The target is an alpha/beta hydrolase from Paenibacillus, or possibly one domain of it.

Its sequence is: MVSMSSRMVEIADFPSVNLGNTRSLYVYLPPSYHVNTEKRYAVLYMHDGQHVFSADVTGESWEMHETADRLVSEGRMEEIIIVGIATVPHQRLNEYFHDNPRMHEVTDPPFAGEQYEAFIIEEVMPYMNATFRTLQGPEHTAMMGSSAGGIVTYNIGFRRPEIFGSPFS

The starting minibinder, 87 residues long, is: MKNKLKVYRKGEEIVFILIRNGKVYVVKFRADEKGIIIPDMLPPKDLDLEGYEEVDDLEELLADVKDEEVKEKYKKIYEKYKELVKQ

Backbone model:
Amino acid sequence: MVSMSSRMVEIADFPSVNLGNTRSLYVYLPPSYHVNTEKRYAVLYMHDGQHVFSADVTGESWEMHETADRLVSEGRMEEIIIVGIATVPHQRLNEYFHDNPRMHEVTDPPFAGEQYEAFIIEEVMPYMNATFRTLQGPEHTAMMGSSAGGIVTYNIGFRRPEIFGSPFS
Amino acid sequence: MKNKLKVYRKGEEIVFILIRNGKVYVVKFRADEKGIIIPDMLPPKDLDLEGYEEVDDLEELLADVKDEEVKEKYKKIYEKYKELVKQ
Repeated sequence: MVSMSSRMVEIADFPSVNLGNTRSLYVYLPPSYHVNTEKRYAVLYMHDGQHVFSADVTGESWEMHETADRLVSEGRMEEIIIVGIATVPHQRLNEYFHDNPRMHEVTDPPFAGEQYEAFIIEEVMPYMNATFRTLQGPEHTAMMGSSAGGIVTYNIGFRRPEIFGSPFS
Repeated sequence: MKNKLKVYRKGEEIVFILIRNGKVYVVKFRADEKGIIIPDMLPPKDLDLEGYEEVDDLEELLADVKDEEVKEKYKKIYEKYKELVKQ
């Protein structure tokens, strides 16, 4: 096998009817994607997509594409597709919190977590499944995030275990 | 205001106009040279339908799409947008 490399694709200004805004999706395609045209891949959806693959405004970057490439080459991870869902300026906390009575007592609305959940399930996932070679079903679909992204990950995972069931471990 | 999807085509280019929860959305679609379907959301006032025709079904929508892989992707995207406007 000759050298294979992963690819990054940016889908700029991806539309949302659930949220009424646009944002980038950053798609990591594993090294075999363009060589093995019949293979399908489990999908990891990551919040804060602008930080997953490139430096943020503070110069910090997690370089997830390099980490994924390395772990796969070492046999420690199966090849997967990773979808970084970018934030929209000034709307991250609104979108990352679900509406519930307890939150109304702690901080001010609006809470758009339910609309953000619907955006992922009704708009992002169907687009990814239509456009890319994904495996579908809870055993092939995972979500990840940190800080407020971890909160929205927990809330969506608890509410929709029939959609997000794969640990990717 | 009732949710609605109107669909237009011009050759292999496709436009959806969605009315959902009282708001109007316009999304144009094209396939790039690698077969990735690229959406482009426009303000309704910027939409130019010159040369487009409104179509009522999937067969007519895809009539001029030559690449079978792209045709299948458009079919799935069309079904997604129909679901988004269901009542």

The site spans strands and loops from Arg7 to Thr22 of the target and a largely helical stretch from Glu122 to Phe132. All structures and binding effects here, however believable, are computed rather than measured.

The binder's Lys80, in its second helix, rests against the target's Pro126. Would asparagine in place of Lys80 be predicted to hurt the binder's grip? Yes, it would weaken binding. Asn80 finds no lasting partner and the binder shifts, costing its Ile36 and Lys73 some of their contacts. In this setting the shorter side chain may not reach far enough. The starting design stays.

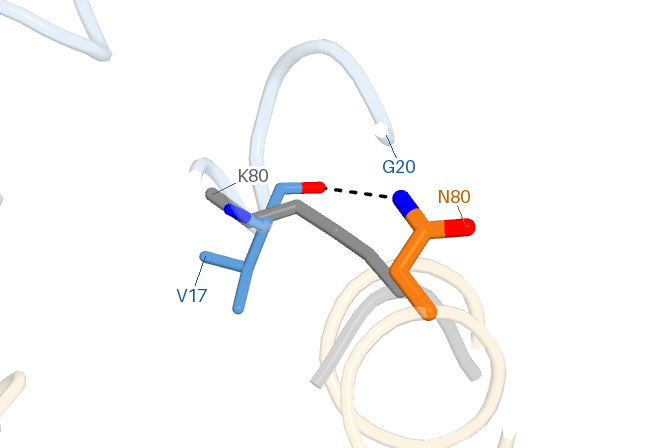
Asparagine in place of Lys80 near the target's Val17 and Gly20, with the old binder overlaid on the new pose, the old side chain gray, the new one orange and target residues blue. Dashes in these pictures mark polar contacts in a single prediction; the description keeps to bonds found in a majority of the models.

In the binder's third strand, Val27 touches the target's Pro15; in the fourth, Ile37 makes a backbone hydrogen bond to the target's Tyr127. What is the predicted verdict on phenylalanine in place of Val27 and alanine in place of Ile37? Very unfavorable: much weaker binding. No reliable complex emerges. Both mutations remove beta-branched residues, which suit strands, but neither can be blamed separately.

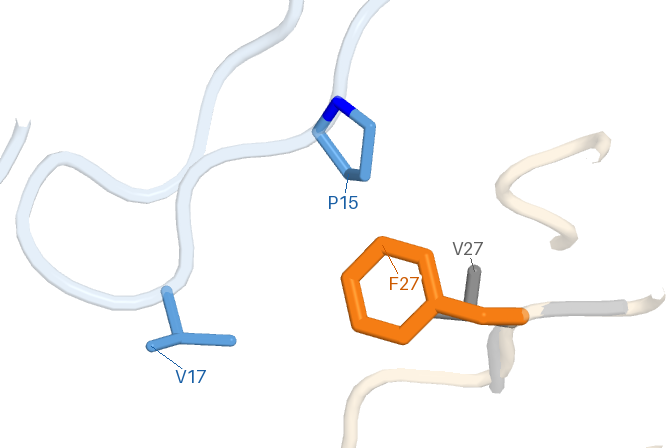
Phenylalanine in place of Val27, overlaid on the earlier pose beside the target's Pro15 and Val17.

The binder's Leu18, in the second strand, only grazes the target's Val17, while its Ile37 bonds to the target's Tyr127. Would you keep or drop a candidate with tyrosine in place of Leu18 and valine in place of Ile37? Drop it; predicted binding suffers badly. The binder's position becomes uncertain. Valine is much like isoleucine, so the bulky tyrosine is the likelier suspect, though this pair cannot prove it.

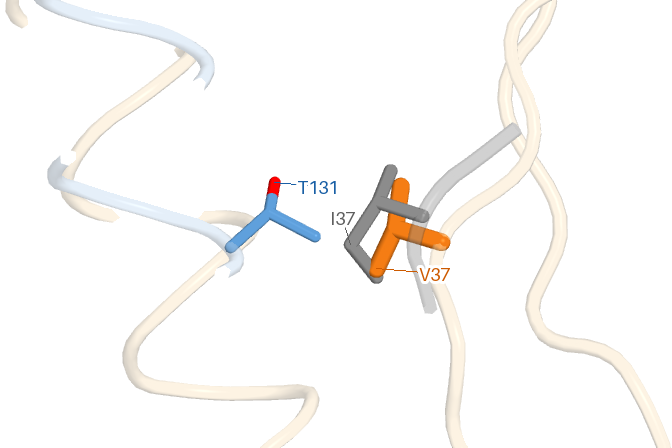
Valine in place of Ile37, overlaid on the earlier pose near the target's Thr131.

The binder's Lys34 sits in a loop near the target's similarly charged Arg7, and its Pro39, in the fourth strand, nestles against the target's Ile11, Phe14 and Pro15. Do glycine in place of Lys34 and tyrosine in place of Pro39 sacrifice predicted binding strength? Yes, a great deal. No dependable arrangement is found. Tyrosine may overfill the space proline occupies, or glycine may loosen the loop.

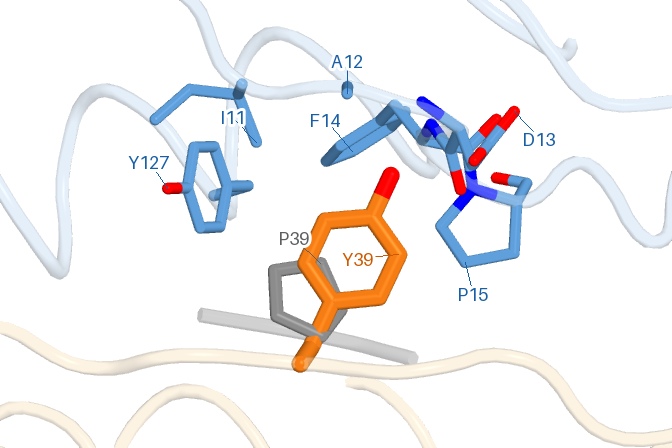
Tyrosine in place of Pro39, overlaid on the earlier pose beside the target's Ile11, Phe14, Pro15 and Tyr127.

The binder's Val27 and Ile37 meet the target's Pro15 and Tyr127, respectively. How does a candidate with serine in place of Val27 and lysine in place of Ile37 stack up against the best design so far? Far behind it in predicted binding, with no trustworthy placement. Two hydrophobic strand residues become polar at once, which could undermine the interface or the binder's own fold.

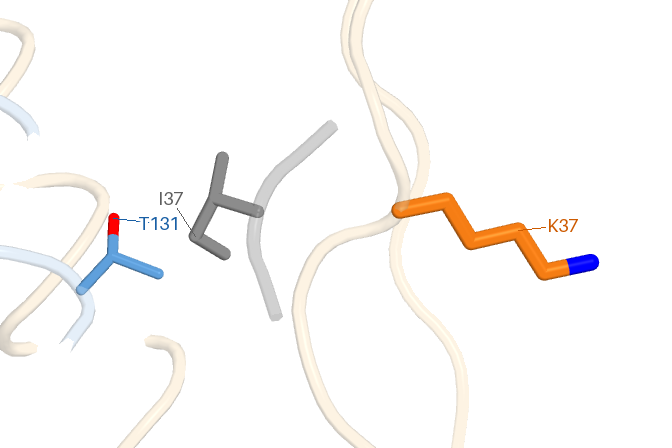
Lysine in place of Ile37, overlaid on the earlier pose near the target's Thr131.

The binder's Lys34 holds a positive charge close to the target's Arg7. Does predicted binding rise with glutamate in place of Lys34? Yes, it rises. Glu34 forms a salt bridge with Arg7, and turning repulsion into attraction probably explains the gain in this setting. This candidate becomes the best design so far.

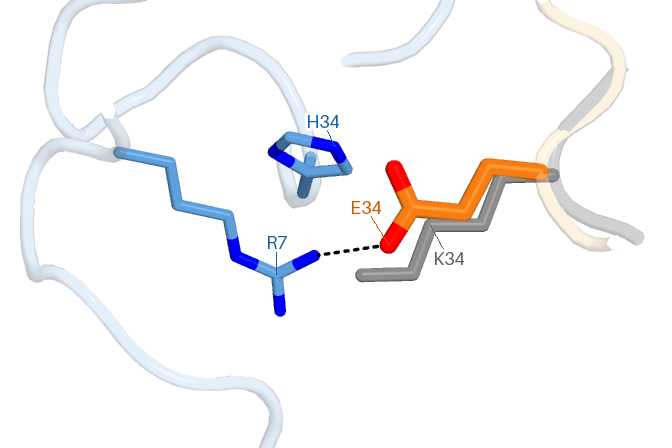
Glutamate in place of Lys34, with the target's Arg7 and His34.

The binder's Met41, in the fourth strand, lies against the target's Pro15 and Thr22, and its Tyr81, in the second helix, just brushes that same proline. Would serine in place of Met41 and asparagine in place of Tyr81 hurt the modelled grip? Yes, they would weaken it severely. The complex can no longer be placed with confidence. Both replacements are smaller and more polar, so the target's Pro15 may lose its hydrophobic cover.

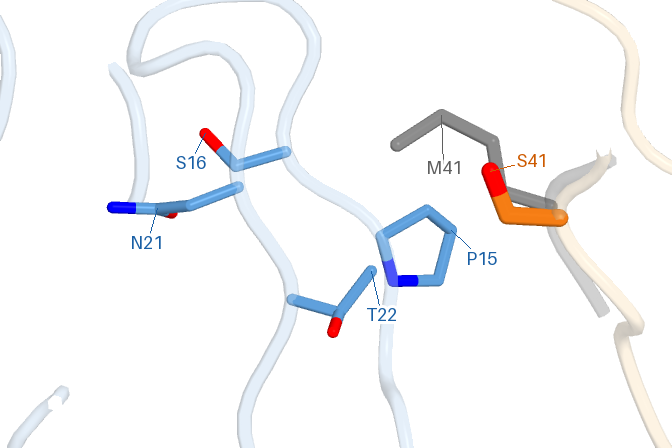
Serine in place of Met41, overlaid on the earlier pose near the target's Pro15, Ser16 and Thr22.

The binder's Ile36, in the fourth strand, fits against the target's Val9, Thr131 and Phe132, while its Lys80 touches the target's Pro126. What is the computed verdict on leucine in place of Ile36 and glycine in place of Lys80? Unfavorable: weaker binding. Leu36 keeps only Phe132, and Gly80 holds nothing. The binder's Pro39 also loses the target's Tyr127, and its Lys73 loses the target's Ala130 and its hydrogen bond to Thr131. Leucine's different branching may fit poorly, and glycine tends to destabilize helices.

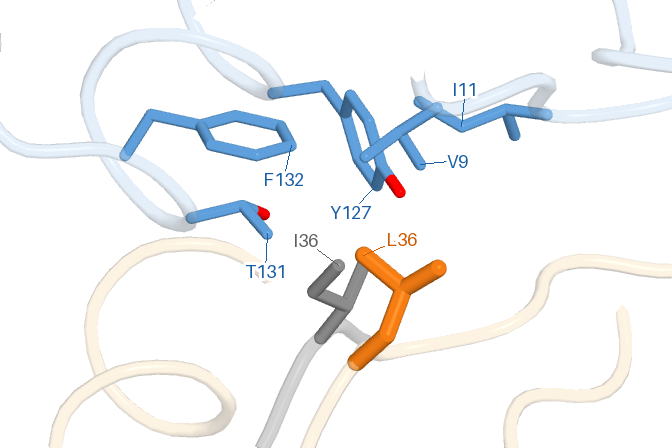
Leucine in place of Ile36, among the target's Val9, Ile11, Tyr127, Thr131 and Phe132.

Beside the binder's Ile36 and its patch of target Val9, Thr131 and Phe132, the binder's Ile37 bonds to the target's Tyr127. Would you keep or drop serine in place of Ile36 with tryptophan in place of Ile37? Drop them; expected binding suffers greatly. No credible docked structure results. Serine probably leaves the hydrophobic patch uncovered, while tryptophan may crowd the strand.

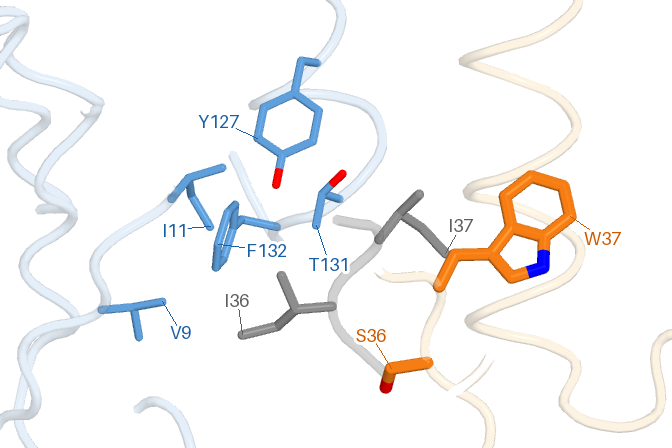
Serine in place of Ile36 and tryptophan in place of Ile37, overlaid on the earlier pose by the target's Val9, Tyr127, Thr131 and Phe132.

In the binder's second helix, Lys73 and Lys76 both touch the target's Ala130, and Lys73 also lies along the target's Thr131 and hydrogen bonds to its backbone. Do threonine in place of Lys73 and isoleucine in place of Lys76 sacrifice predicted strength? Yes, they do. The binder sits differently, with Thr73 disengaged and Ile76 only skimming the target's Arg40. These shorter, beta-branched residues probably lack lysine's reach and suit a helix less well.

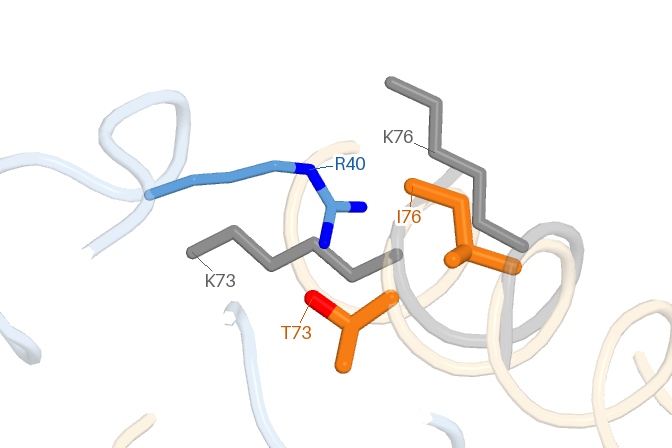
Threonine in place of Lys73 and isoleucine in place of Lys76 near the target's Arg40, with the old binder overlaid on the new pose.

The binder's Ile19, in the second strand, has no regular partner on the target, whereas its Val27 touches the target's Pro15. How do threonine in place of Ile19 and isoleucine in place of Val27 stack up against the best design so far? Ahead of it in predicted binding. Thr19 stays off the target and Ile27 still meets Pro15. The binder's Lys80 gains the target's Glu123, while its Pro39 and Ile77 lose the target's Ile11 and Ala130, respectively. Isoleucine may fill the space a little better, but the contacts do not clearly explain the gain. Both mutations are carried forward.

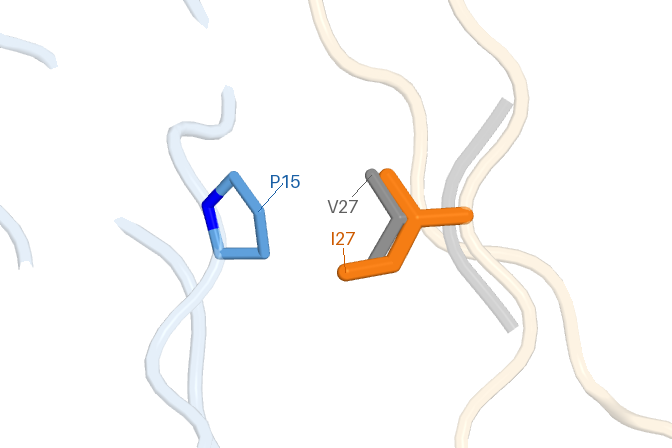
Isoleucine in place of Val27, beside the target's Pro15.

The binder's Arg20, in the second strand, touches the target's Val17 and hydrogen bonds to its Asn18; the binder's Lys80 leans on the target's Glu123 and Pro126. Does computed binding rise with asparagine in place of Arg20 and arginine in place of Lys80? No, it falls sharply. In a different pose, Asn20 scarcely reaches the target's Glu122 and Pro126, while Arg80 touches the target's Ala130 and bonds to the backbone there and at Thr131. The new bonds apparently cannot make up for the original fit.

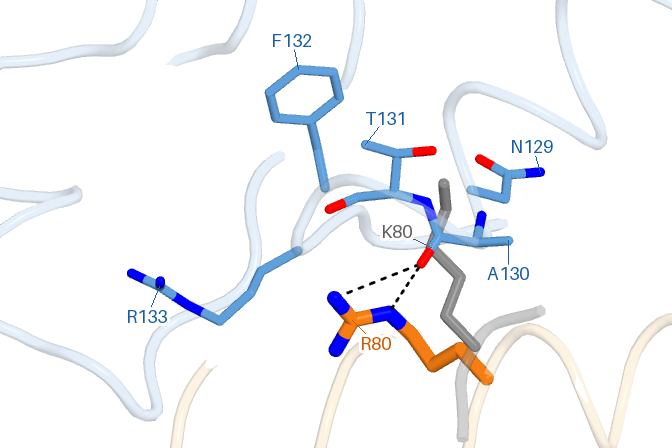
Arginine in place of Lys80 near the target's Ala130, Thr131 and Phe132, with the old binder overlaid on the new pose.

The binder's Asp40, in the fourth strand, makes no persistent target contact, and its Lys80 still meets the target's Glu123 and Pro126. Would threonine in place of Asp40 and asparagine in place of Lys80 hurt the predicted grip? No, they would improve it. Thr40 stays clear of the target, while Asn80 touches Pro126 and hydrogen bonds to its backbone. Asparagine alone weakened the starting design's predicted binding, so its value seems to depend on context. Strand-favoring Thr40 or the mutations adopted earlier may help position it. Both new mutations are kept.

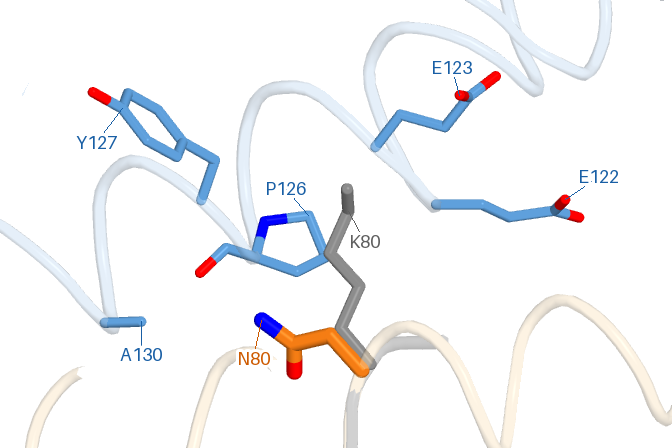
Asparagine in place of Lys80, with the target's Glu122, Glu123, Pro126, Tyr127 and Ala130.

The binder's Ile37 still bonds to the target's Tyr127. What is the predicted verdict on valine in place of Ile37, by itself? Indifferent: no real change. The backbone bond survives, as it can with a similar side chain. The binder's Ile77 gains Tyr127, and its Lys73 loses the bond to the target's Thr131. This casts more suspicion on Tyr18 in the earlier pairing, although the background has changed. Ile37 stays.

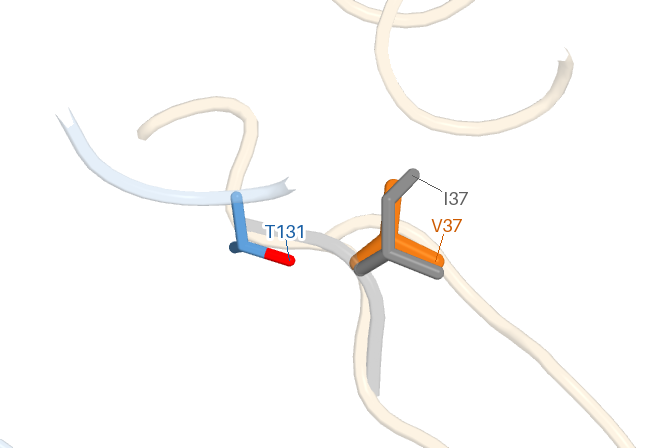
Valine in place of Ile37, near the target's Thr131.

The binder's Ile38, in the fourth strand, makes only glancing contact with the target's Ile11. Would you keep or drop leucine in place of Ile38? Either way; modelled binding hardly shifts. Leu38 sits more fully against Ile11, but exchanging similar hydrophobic groups apparently adds little. The best design so far retains Ile38.

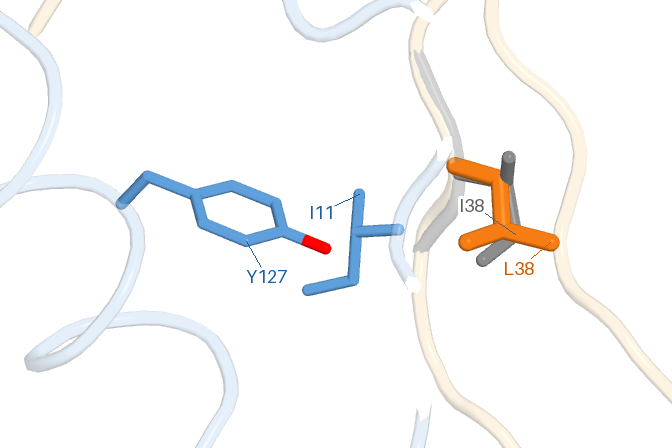
Leucine in place of Ile38, with the target's Ile11 and Tyr127.

The binder's Arg20 now touches the target's Val17, hydrogen bonds to its Asn18 and forms a salt bridge with its Glu122. Does lysine in place of Arg20 sacrifice predicted strength? No, strength is roughly preserved. Lys20 keeps only the Val17 contact, suggesting that a long, positive side chain suffices without those polar bonds. Arg20 remains.

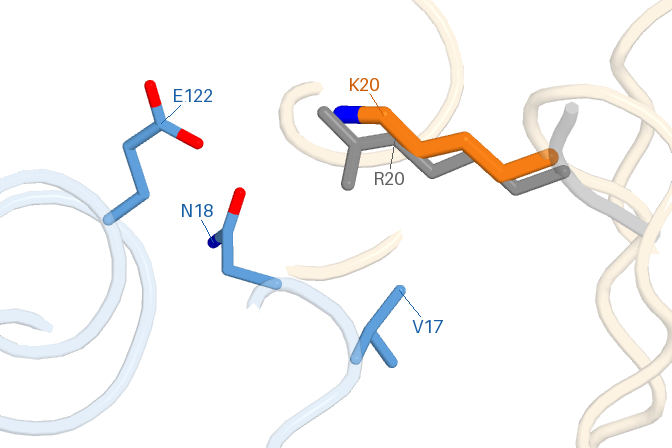
Lysine in place of Arg20, with the target's Val17, Asn18 and Glu122.

The binder's Thr19 has no stable target contact, and its Glu34 pairs with the target's Arg7. How do glutamate in place of Thr19 and lysine in place of Glu34 stack up against the best design so far? Roughly level in predicted binding, so neither is adopted. Glu19 stays off the target, and Lys34 again puts like charges together. The contacts do not explain the tie: the salt bridge may matter less by now, or Glu19 may offset its loss.

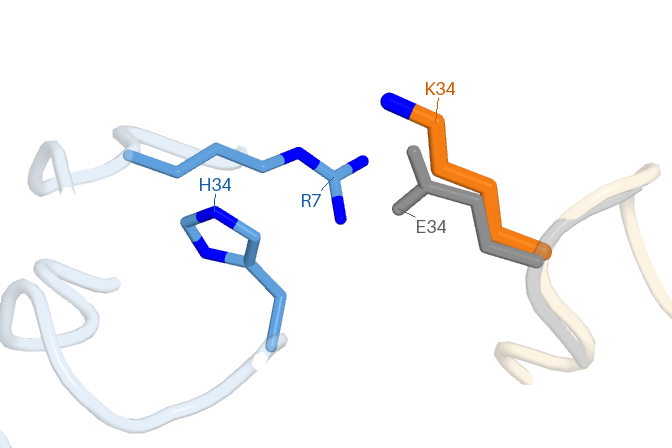
Lysine in place of Glu34, with the target's Arg7 and His34.

The best design overall is the candidate that introduced Thr40 and Asn80, carrying Thr19, Ile27 and Glu34 from before. It is predicted to bind far better than the start, with a confidently modelled interface.

Its sequence is: MKNKLKVYRKGEEIVFILTRNGKVYVIKFRADEEGIIIPTMLPPKDLDLEGYEEVDDLEELLADVKDEEVKEKYKKIYENYKELVKQ

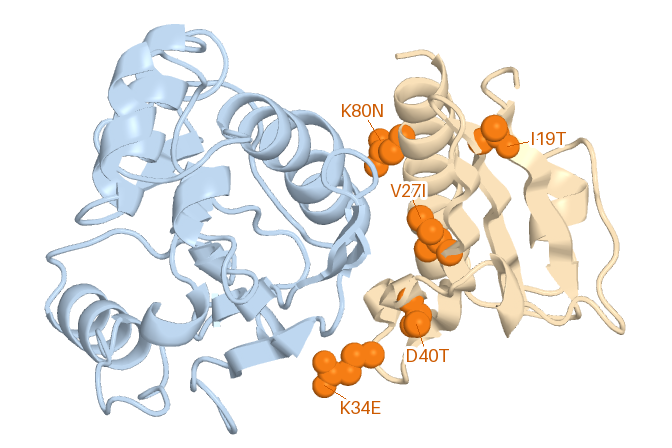
The whole final complex, with the target pale blue, the binder pale orange and side chains that differ from the start as orange spheres.

The predictions favor a binder that covers this target's hydrophobic patches with well-fitting side chains. Binder Ile36 serves the target's Val9, Thr131 and Phe132, while binder Ile27, Pro39 and Met41 surround its Pro15. Binder position 37 bonds through its backbone to the target's Tyr127 and accepts isoleucine or valine; position 38 accepts isoleucine or leucine. The target's Val17 is met by binder Tyr25, Leu84 and a long, positive residue at 20.

Along the binder's second helix, the predictions favor lysines at 73 and 76 against the target's Thr131 and Ala130 and, with the other adopted mutations present, asparagine at 80 against its Pro126. Glutamate at binder position 34 complements the target's Arg7 but appears dispensable in the final setting. The predictions argue against large changes of size or polarity in the binder's contacting strands, and against shortening its lysines at 73 and 76, though those warnings rest on paired mutations whose separate effects remain unknown.